# A nanobody against a NIPSNAP domain-containing protein from Actinomycetes

Target sequence: MILEIRTYRLKPGTTDDFVRVMREEAVPMLEKAGIRVVDCGSSLVAEEGHEEAYLIRAFASLDEHREQEEAFYASDTWRRGPREGVVSRIESYHSIVIETPEEAAAILRRD

Starting nanobody, numbered sequentially along the chain: QVQLVESGGGVVQTGDSLMLSCTVSGHDDDFEKVGWFRQTPRKQREFVAAIINLDGKEIYGNSVKGRFTVSRDNAKNMVYLRMNSLKPEDTAVYFCAVSWGLGGGVRRADQYSYWGQGTQVTVSS

Predicted structure:
Amino acid sequence: MILEIRTYRLKPGTTDDFVRVMREEAVPMLEKAGIRVVDCGSSLVAEEGHEEAYLIRAFASLDEHREQEEAFYASDTWRRGPREGVVSRIESYHSIVIETPEEAAAILRRD
Amino acid sequence: QVQLVESGGGVVQTGDSLMLSCTVSGHDDDFEKVGWFRQTPRKQREFVAAIINLDGKEIYGNSVKGRFTVSRDNAKNMVYLRMNSLKPEDTAVYFCAVSWGLGGGVRRADQYSYWGQGTQVTVSS
Repeated sequence: MILEIRTYRLKPGTTDDFVRVMREEAVPMLEKAGIRVVDCGSSLVAEEGHEEAYLIRAFASLDEHREQEEAFYASDTWRRGPREGVVSRIESYHSIVIETPEEAAAILRRD
Repeated sequence: QVQLVESGGGVVQTGDSLMLSCTVSGHDDDFEKVGWFRQTPRKQREFVAAIINLDGKEIYGNSVKGRFTVSRDNAKNMVYLRMNSLKPEDTAVYFCAVSWGLGGGVRRADQYSYWGQGTQVTVSS
């Protein structure tokens, strides 16, 4: 299993709105497109006074990761929907992609 | 439809500089990644450089680091590759490519959705 771990540095004062749009709009769209969302939320620690959030997604392979990312972010549903509300709040982001057992992803997922 | 057009290729001598341009049309400015690749006969496309729209981060291939600079002019929907200290080994067809993906890598050709037709750069000894 392939796990993508993405962190965001957010513009000041935007964390609650960012997480709400992610959970209420972006995540349902990702799941409808067949992309497995493990979790998303805000960081509990504010480094250097910044506001931070995360998104964790799972994929069967690196090929599936590439294909699903391209298809989703190019889609009219994303671009005409929550994209602006998500992207406008981001200062920067960073992603890593790791291999993990299926059991680890299941333990990480929130109910 | 998204269209990418490279320009600025040509024949130059070793040590010369050259600037390539990539015009992206048929779409608004929401691409996240713009990459430059090059291809010689008998080789796979080689990653040259990329720029990430959201934070302006620039990524370079090891063979061009310190000699090439990627830049973006959002007002003109243009991306540039300035190539300094050109060597015969830089002779290739140069392609620009774009993707919407938030995250993932930039160094692999299969990480990009749309490609230009390419422009030839030839560096003479």

All structures and binding effects described here are computed predictions rather than measurements.

## Trial 1: G105->Y

The binder's G105, in CDR3, had no assignable contacts, since the starting design could not be placed reliably on the target. With tyrosine there, predicted affinity increased, and this became the best design so far. Y105 packed against H65 on a target helix, probably giving the loop an anchor that glycine could not supply.

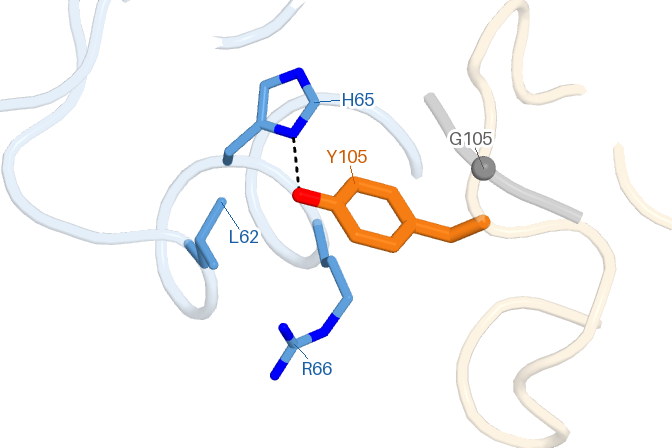
G105->Y near target L62, H65 and R66, with the old side chain gray, the new one orange and target residues blue. Here and below, any dashes link polar atoms that lie close in one sampled model; the description keeps to bonds found in a majority of the models.

## Trial 2: D30->Y

In CDR1, D30 formed salt bridges with target R79 and R83, and also met R83 through packing and a backbone hydrogen bond. Tyrosine left predicted affinity essentially unchanged and was not kept. Y30 packed and hydrogen-bonded with R83, so either these contacts compensated for the salt bridges or the charge contributed little.

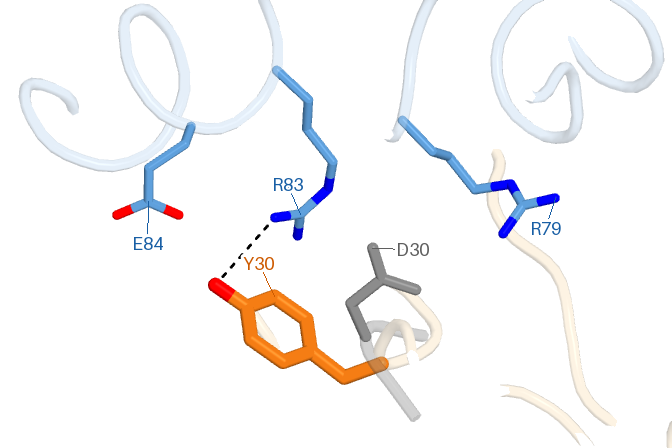
D30->Y beside target R79, R83 and E84.

## Trial 3: D30->H/Y105->L

This pair replaced the binder's D30, partner of target R79 and R83, and Y105, which rested on target H65. Predicted affinity decreased, and both mutations were dropped. Neither new residue held a steady contact, although binder I52 gained packing on target Y93. Since position 30 had tolerated tyrosine, losing the ring at 105 was the likelier cause, but the two were not separated.

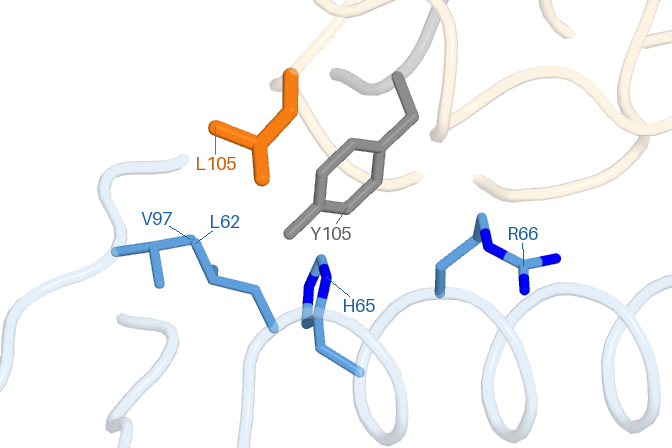
Y105->L with target L62, H65, R66 and V97.

## Trial 4: D28->Y

The CDR1 residue D28 lay against target R79 and formed a salt bridge with it. No appreciable change in predicted affinity followed, and aspartate stayed. Y28 found no lasting partner, and binder Q111 lost its packing on target R66. The salt bridge appeared dispensable, as solvent-exposed ion pairs often are.

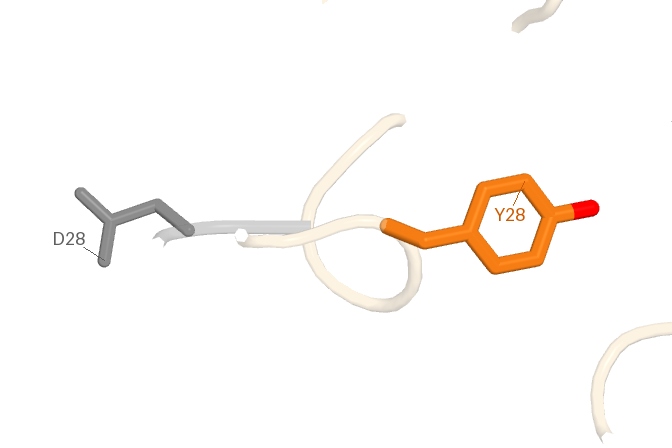
D28->Y, with the old binder laid onto the new pose and no target residue close enough to draw.

## Trial 5: S99->R/R108->F

Within CDR3, S99 hydrogen-bonded to target E70, while R108 had no persistent contact. Replacing both caused a large decrease in predicted affinity, and the pair was discarded. The variant had no reliable binding pose. Arginine might seem a natural partner for E70, but its bulk may have disturbed the loop; the change at 108 could equally have been responsible.

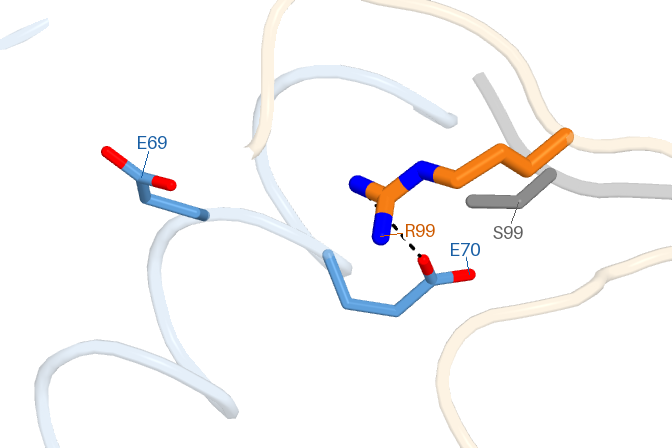
S99->R near target E69 and E70.

## Trial 6: L102->R

The CDR3 residue L102 packed against target Y73 and Y93 and made a backbone hydrogen bond to target R6. Predicted affinity decreased sharply with arginine, so leucine remained. The binder could no longer be placed with confidence. A charged group was probably ill suited to a site between aromatic rings, especially with the positive R6 nearby.

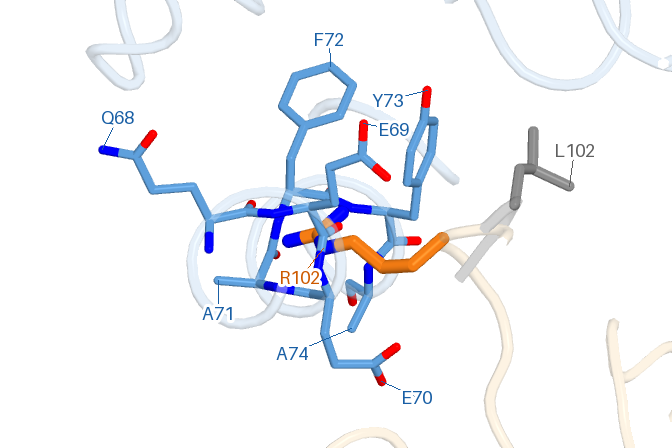
L102->R laid onto the earlier design's pose, with target residues Q68 through A74.

## Trial 7: D30->Q

Glutamine removed the charge of binder D30, which paired with target R79 and R83. Predicted affinity held about level, and the mutation was set aside. Q30 retained only the backbone hydrogen bond to R83. Together with the tyrosine result, this suggested that position 30 did not need a negative charge.

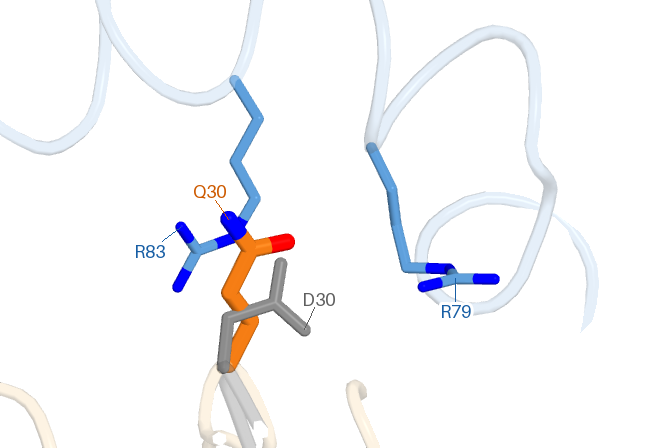
D30->Q beside target R79 and R83.

## Trial 8: W100->Y

W100, in CDR3, sat against the target's helical residues Y73, A74 and R79. Tyrosine increased predicted affinity and joined Y105 in the best design so far. It preserved that packing and added a backbone hydrogen bond to target E70. Binder L102 switched its backbone bond from target R6 to Y93, and binder D28 lost its salt bridge. The smaller ring may have let the loop settle more comfortably against the helix.

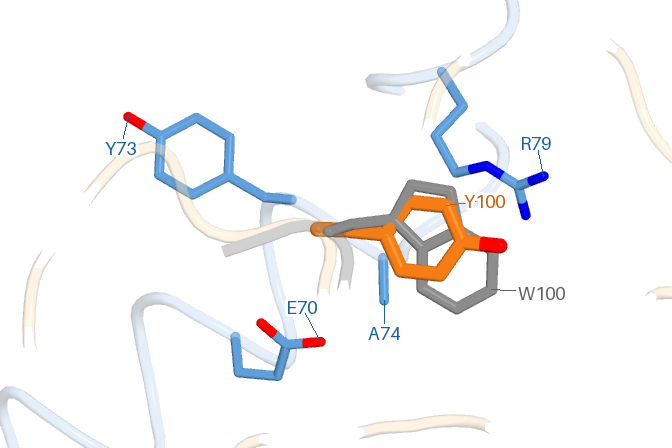
W100->Y among target E70, Y73, A74 and R79.

## Trial 9: D110->W

D110, late in CDR3, only grazed target R66. The mutation decreased predicted affinity and was not carried forward. W110 packed on target L62 and R66 and made a backbone hydrogen bond to R66. Other contacts rearranged, however: among the losses were the hydrogen bond from binder Y105 to target H65 and the backbone bond from binder D30 to target R83. The large ring may have gained its contacts at the expense of more useful ones.

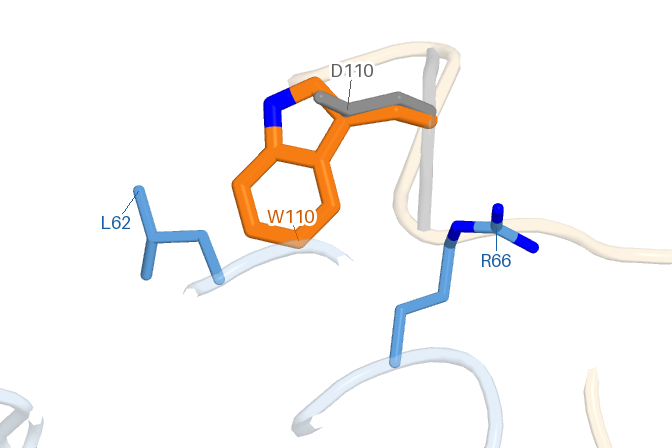
D110->W near target L62 and R66, with the old binder laid onto the new pose.

## Trial 10: F31->D

The CDR1 residue F31 made only glancing contact with target R83. With aspartate, predicted affinity was much the same, and phenylalanine was retained. D31 also just brushed R83, forming no salt bridge, which suggested a peripheral position. In CDR3, backbone bonding to target Y93 passed from L102 to G103, and L102 regained its bond to target R6.

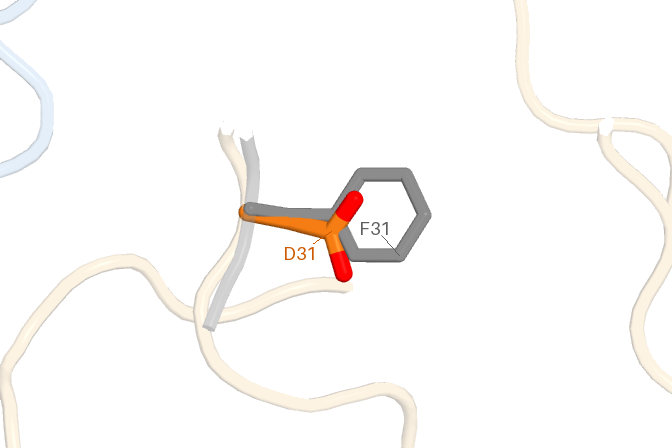
F31->D, with no target residue near enough to draw.

## Trial 11: Y100->F

Binder Y100 packed on target Y73, A74 and R79 and had a backbone hydrogen bond to E70. Removing its hydroxyl made little difference to predicted affinity, so tyrosine stayed. F100 reproduced all these contacts, implying that the ring mattered more than the hydroxyl.

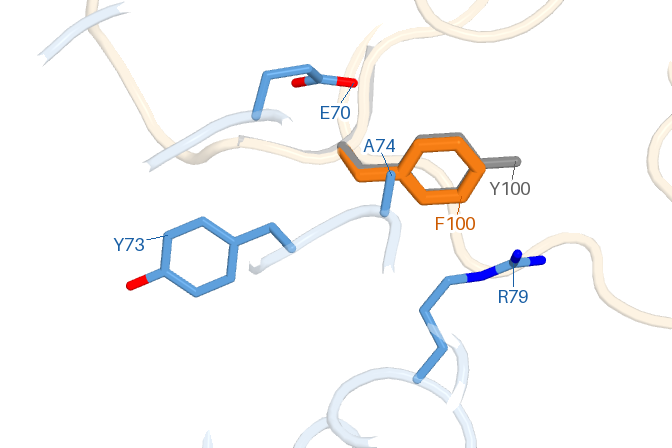
Y100->F among target E70, Y73, A74 and R79.

## Trial 12: S99->Q/G104->P

In CDR3, S99 hydrogen-bonded to target E70, and G104 had no stable partner. Predicted affinity increased, and both mutations entered the best design so far. Q99 merely brushed E70, P104 lightly touched target H65, and binder L102 lost its backbone bond to target Y93, so contacts did not explain the gain. Proline may have stiffened the loop in a useful shape, but neither mutation was tested alone.

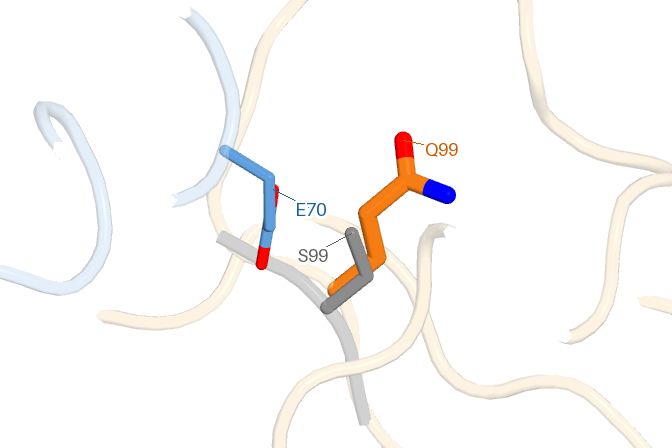
S99->Q beside target E70.

## Trial 13: L102->G/G103->L

This pair moved leucine one place along CDR3. L102 had packed on target Y93 and made a backbone bond to R6, while G103 had skimmed target R6 and E69. A steep decrease in predicted affinity ruled the pair out, and no dependable pose remained. Removing the hydrophobic anchor, crowding position 103, or both could account for this.

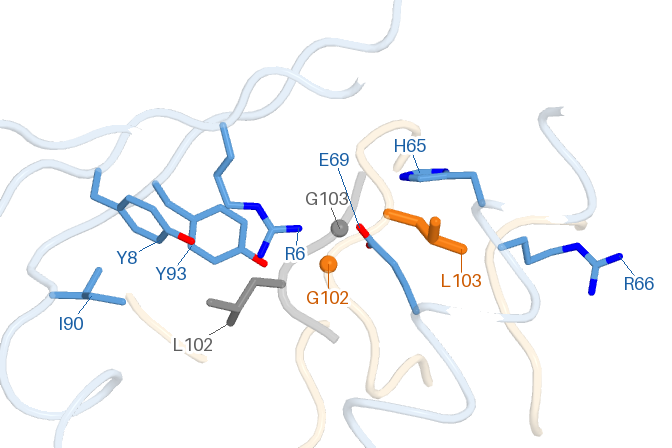
L102->G/G103->L with nearby target residues including R6, Y8, E69, I90 and Y93.

## Trial 14: H27->W

H27, in CDR1, had no sustained contact with the target. Tryptophan left predicted affinity about where it was and was not adopted. W27 likewise stayed clear of the target. Contacts shifted elsewhere, with binder Y100 and G101 losing their backbone bonds to target E70, and binder L102 and P104 gaining packing on target Y73 and H65, respectively. Those backbone bonds therefore seemed replaceable.

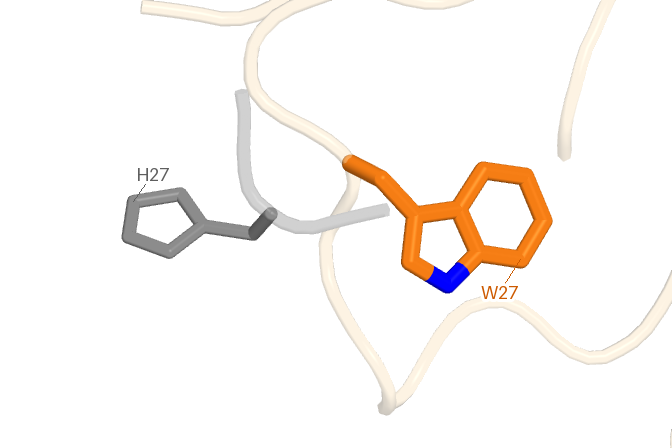
H27->W, with the old binder laid onto the new pose and no target residue within drawing range.

## Trial 15: V98->L/Y100->L

In CDR3, V98 lightly touched target E70, while Y100 made a backbone bond to E70 and packed on Y73, A74 and R79. The double mutation decreased predicted affinity and was abandoned. L98 had no steady contact, and L100 kept only A74 and R79. Since phenylalanine had served as well as tyrosine, losing the ring was a plausible cause, though L98 may have contributed.

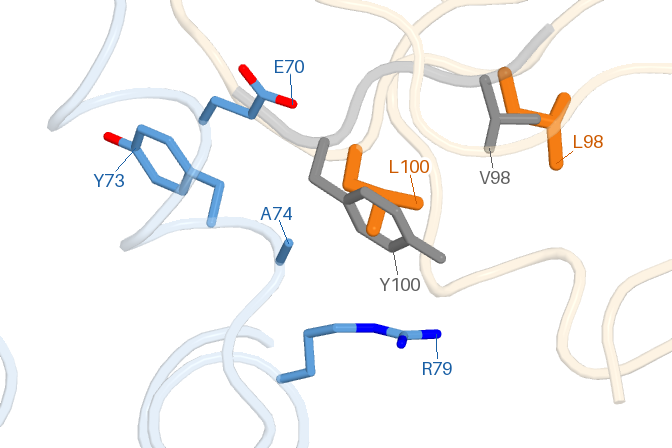
V98->L/Y100->L near target E70, Y73, A74 and R79.

## Trial 16: K33->R/G103->D

K33 in CDR1 grazed target Y93, and G103 in CDR3 grazed target R6 and E69. Predicted affinity decreased, and neither mutation was kept. R33 made no lasting contact, while D103 pressed against E69. Bringing carboxylates together was probably unfavorable, but the effect of R33 was not isolated.

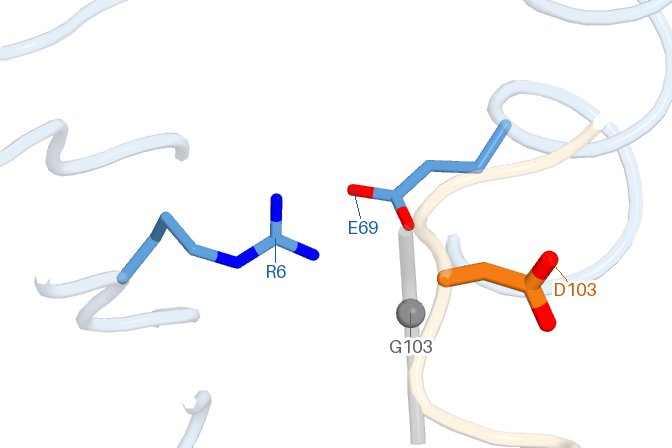
G103->D with target R6 and E69.

## Trial 17: G103->N/Y105->F

Binder G103 lay just within reach of target R6 and E69, while Y105 packed on target H65 and R66 and hydrogen-bonded to H65. Predicted affinity decreased greatly, and the pair was rejected. N103 made only marginal contacts with target R6, E69, E70 and Y73. F105 kept its packing but lost the hydrogen bond, and binder E32 lost its own to target Y93. The missing hydroxyl, a side chain at 103, or both may have been to blame.

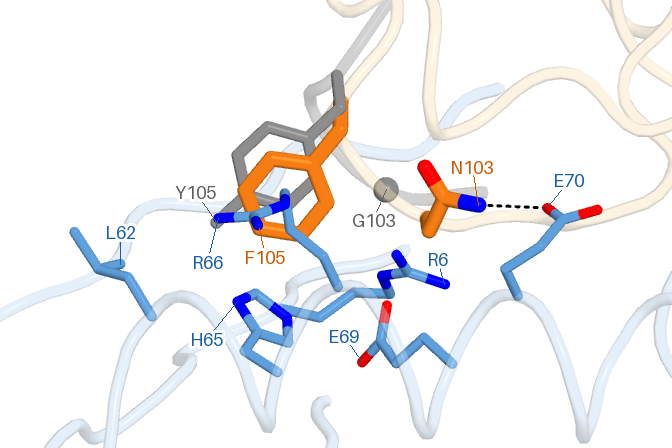
G103->N/Y105->F with target R6, L62, H65, R66, E69 and E70.

## Trial 18: L54->V/G101->S

L54, in CDR2, packed on target I90 and Y93, and G101, in CDR3, made a backbone hydrogen bond to target E70. Predicted affinity increased, and both mutations were kept. V54 held the same partners, S101 packed on target Y73, and the backbone bonds to E70 disappeared. Binder D55 now rested on target S92, and binder L102 gained target Y73 and W78. Closer packing probably explained the gain, though neither mutation could be credited alone.

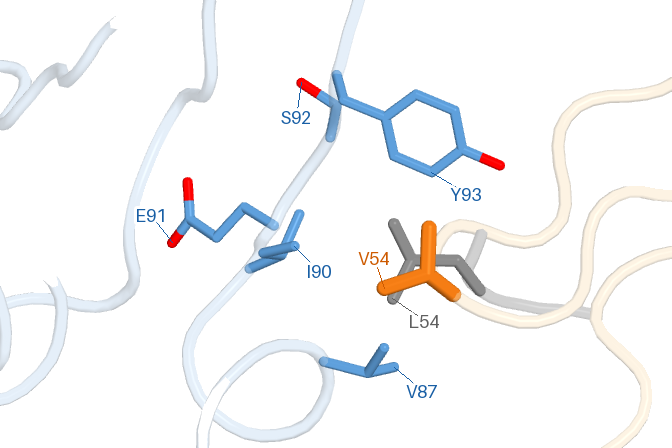
L54->V near target V87, I90, E91, S92 and Y93.

## The final design

The best design overall carried L54->V/S99->Q/W100->Y/G101->S/G104->P/G105->Y. Its predicted affinity was far higher than that of the start, and its interface was modelled with confidence.

Final sequence: QVQLVESGGGVVQTGDSLMLSCTVSGHDDDFEKVGWFRQTPRKQREFVAAIINVDGKEIYGNSVKGRFTVSRDNAKNMVYLRMNSLKPEDTAVYFCAVQYSLGPYVRRADQYSYWGQGTQVTVSS

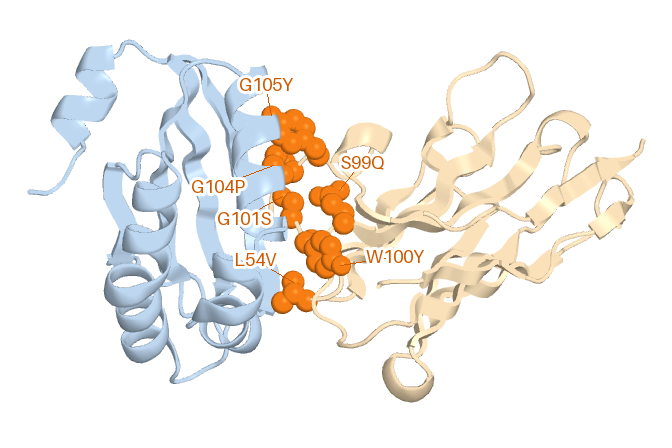
The final complex, with the target pale blue, the binder pale orange and side chains that differ from the start as orange spheres.

## What this target wants from a binder

The predictions favored an interface carried mainly by CDR3. Position 102 suited a hydrophobic side chain, with leucine finally packing on target Y73, W78, V87 and Y93. Position 100 suited a single aromatic ring, tyrosine or phenylalanine, against target A74 and R79. At 105, tyrosine offered both packing on target H65 and R66 and a hydrogen bond to H65. Q99 with P104, and V54 with S101, were favored as pairs.

Around this core, binder V54 and D55 covered target I90, S92 and Y93, binder E32 hydrogen-bonded to Y93, and binder Q111 rested on target R66 and E70. Binder R108 also packed on R66 despite their like charges. CDR1 tolerated single changes at 27, 28, 30 and 31, and its salt bridges to the target's arginines appeared optional.

The predictions argued against arginine at binder position 102, tryptophan at 110 and the S99->R/R108->F pair. They also favored keeping glycine at 103 and the rings at 100 and 105, although the evidence against removing them came from paired mutations.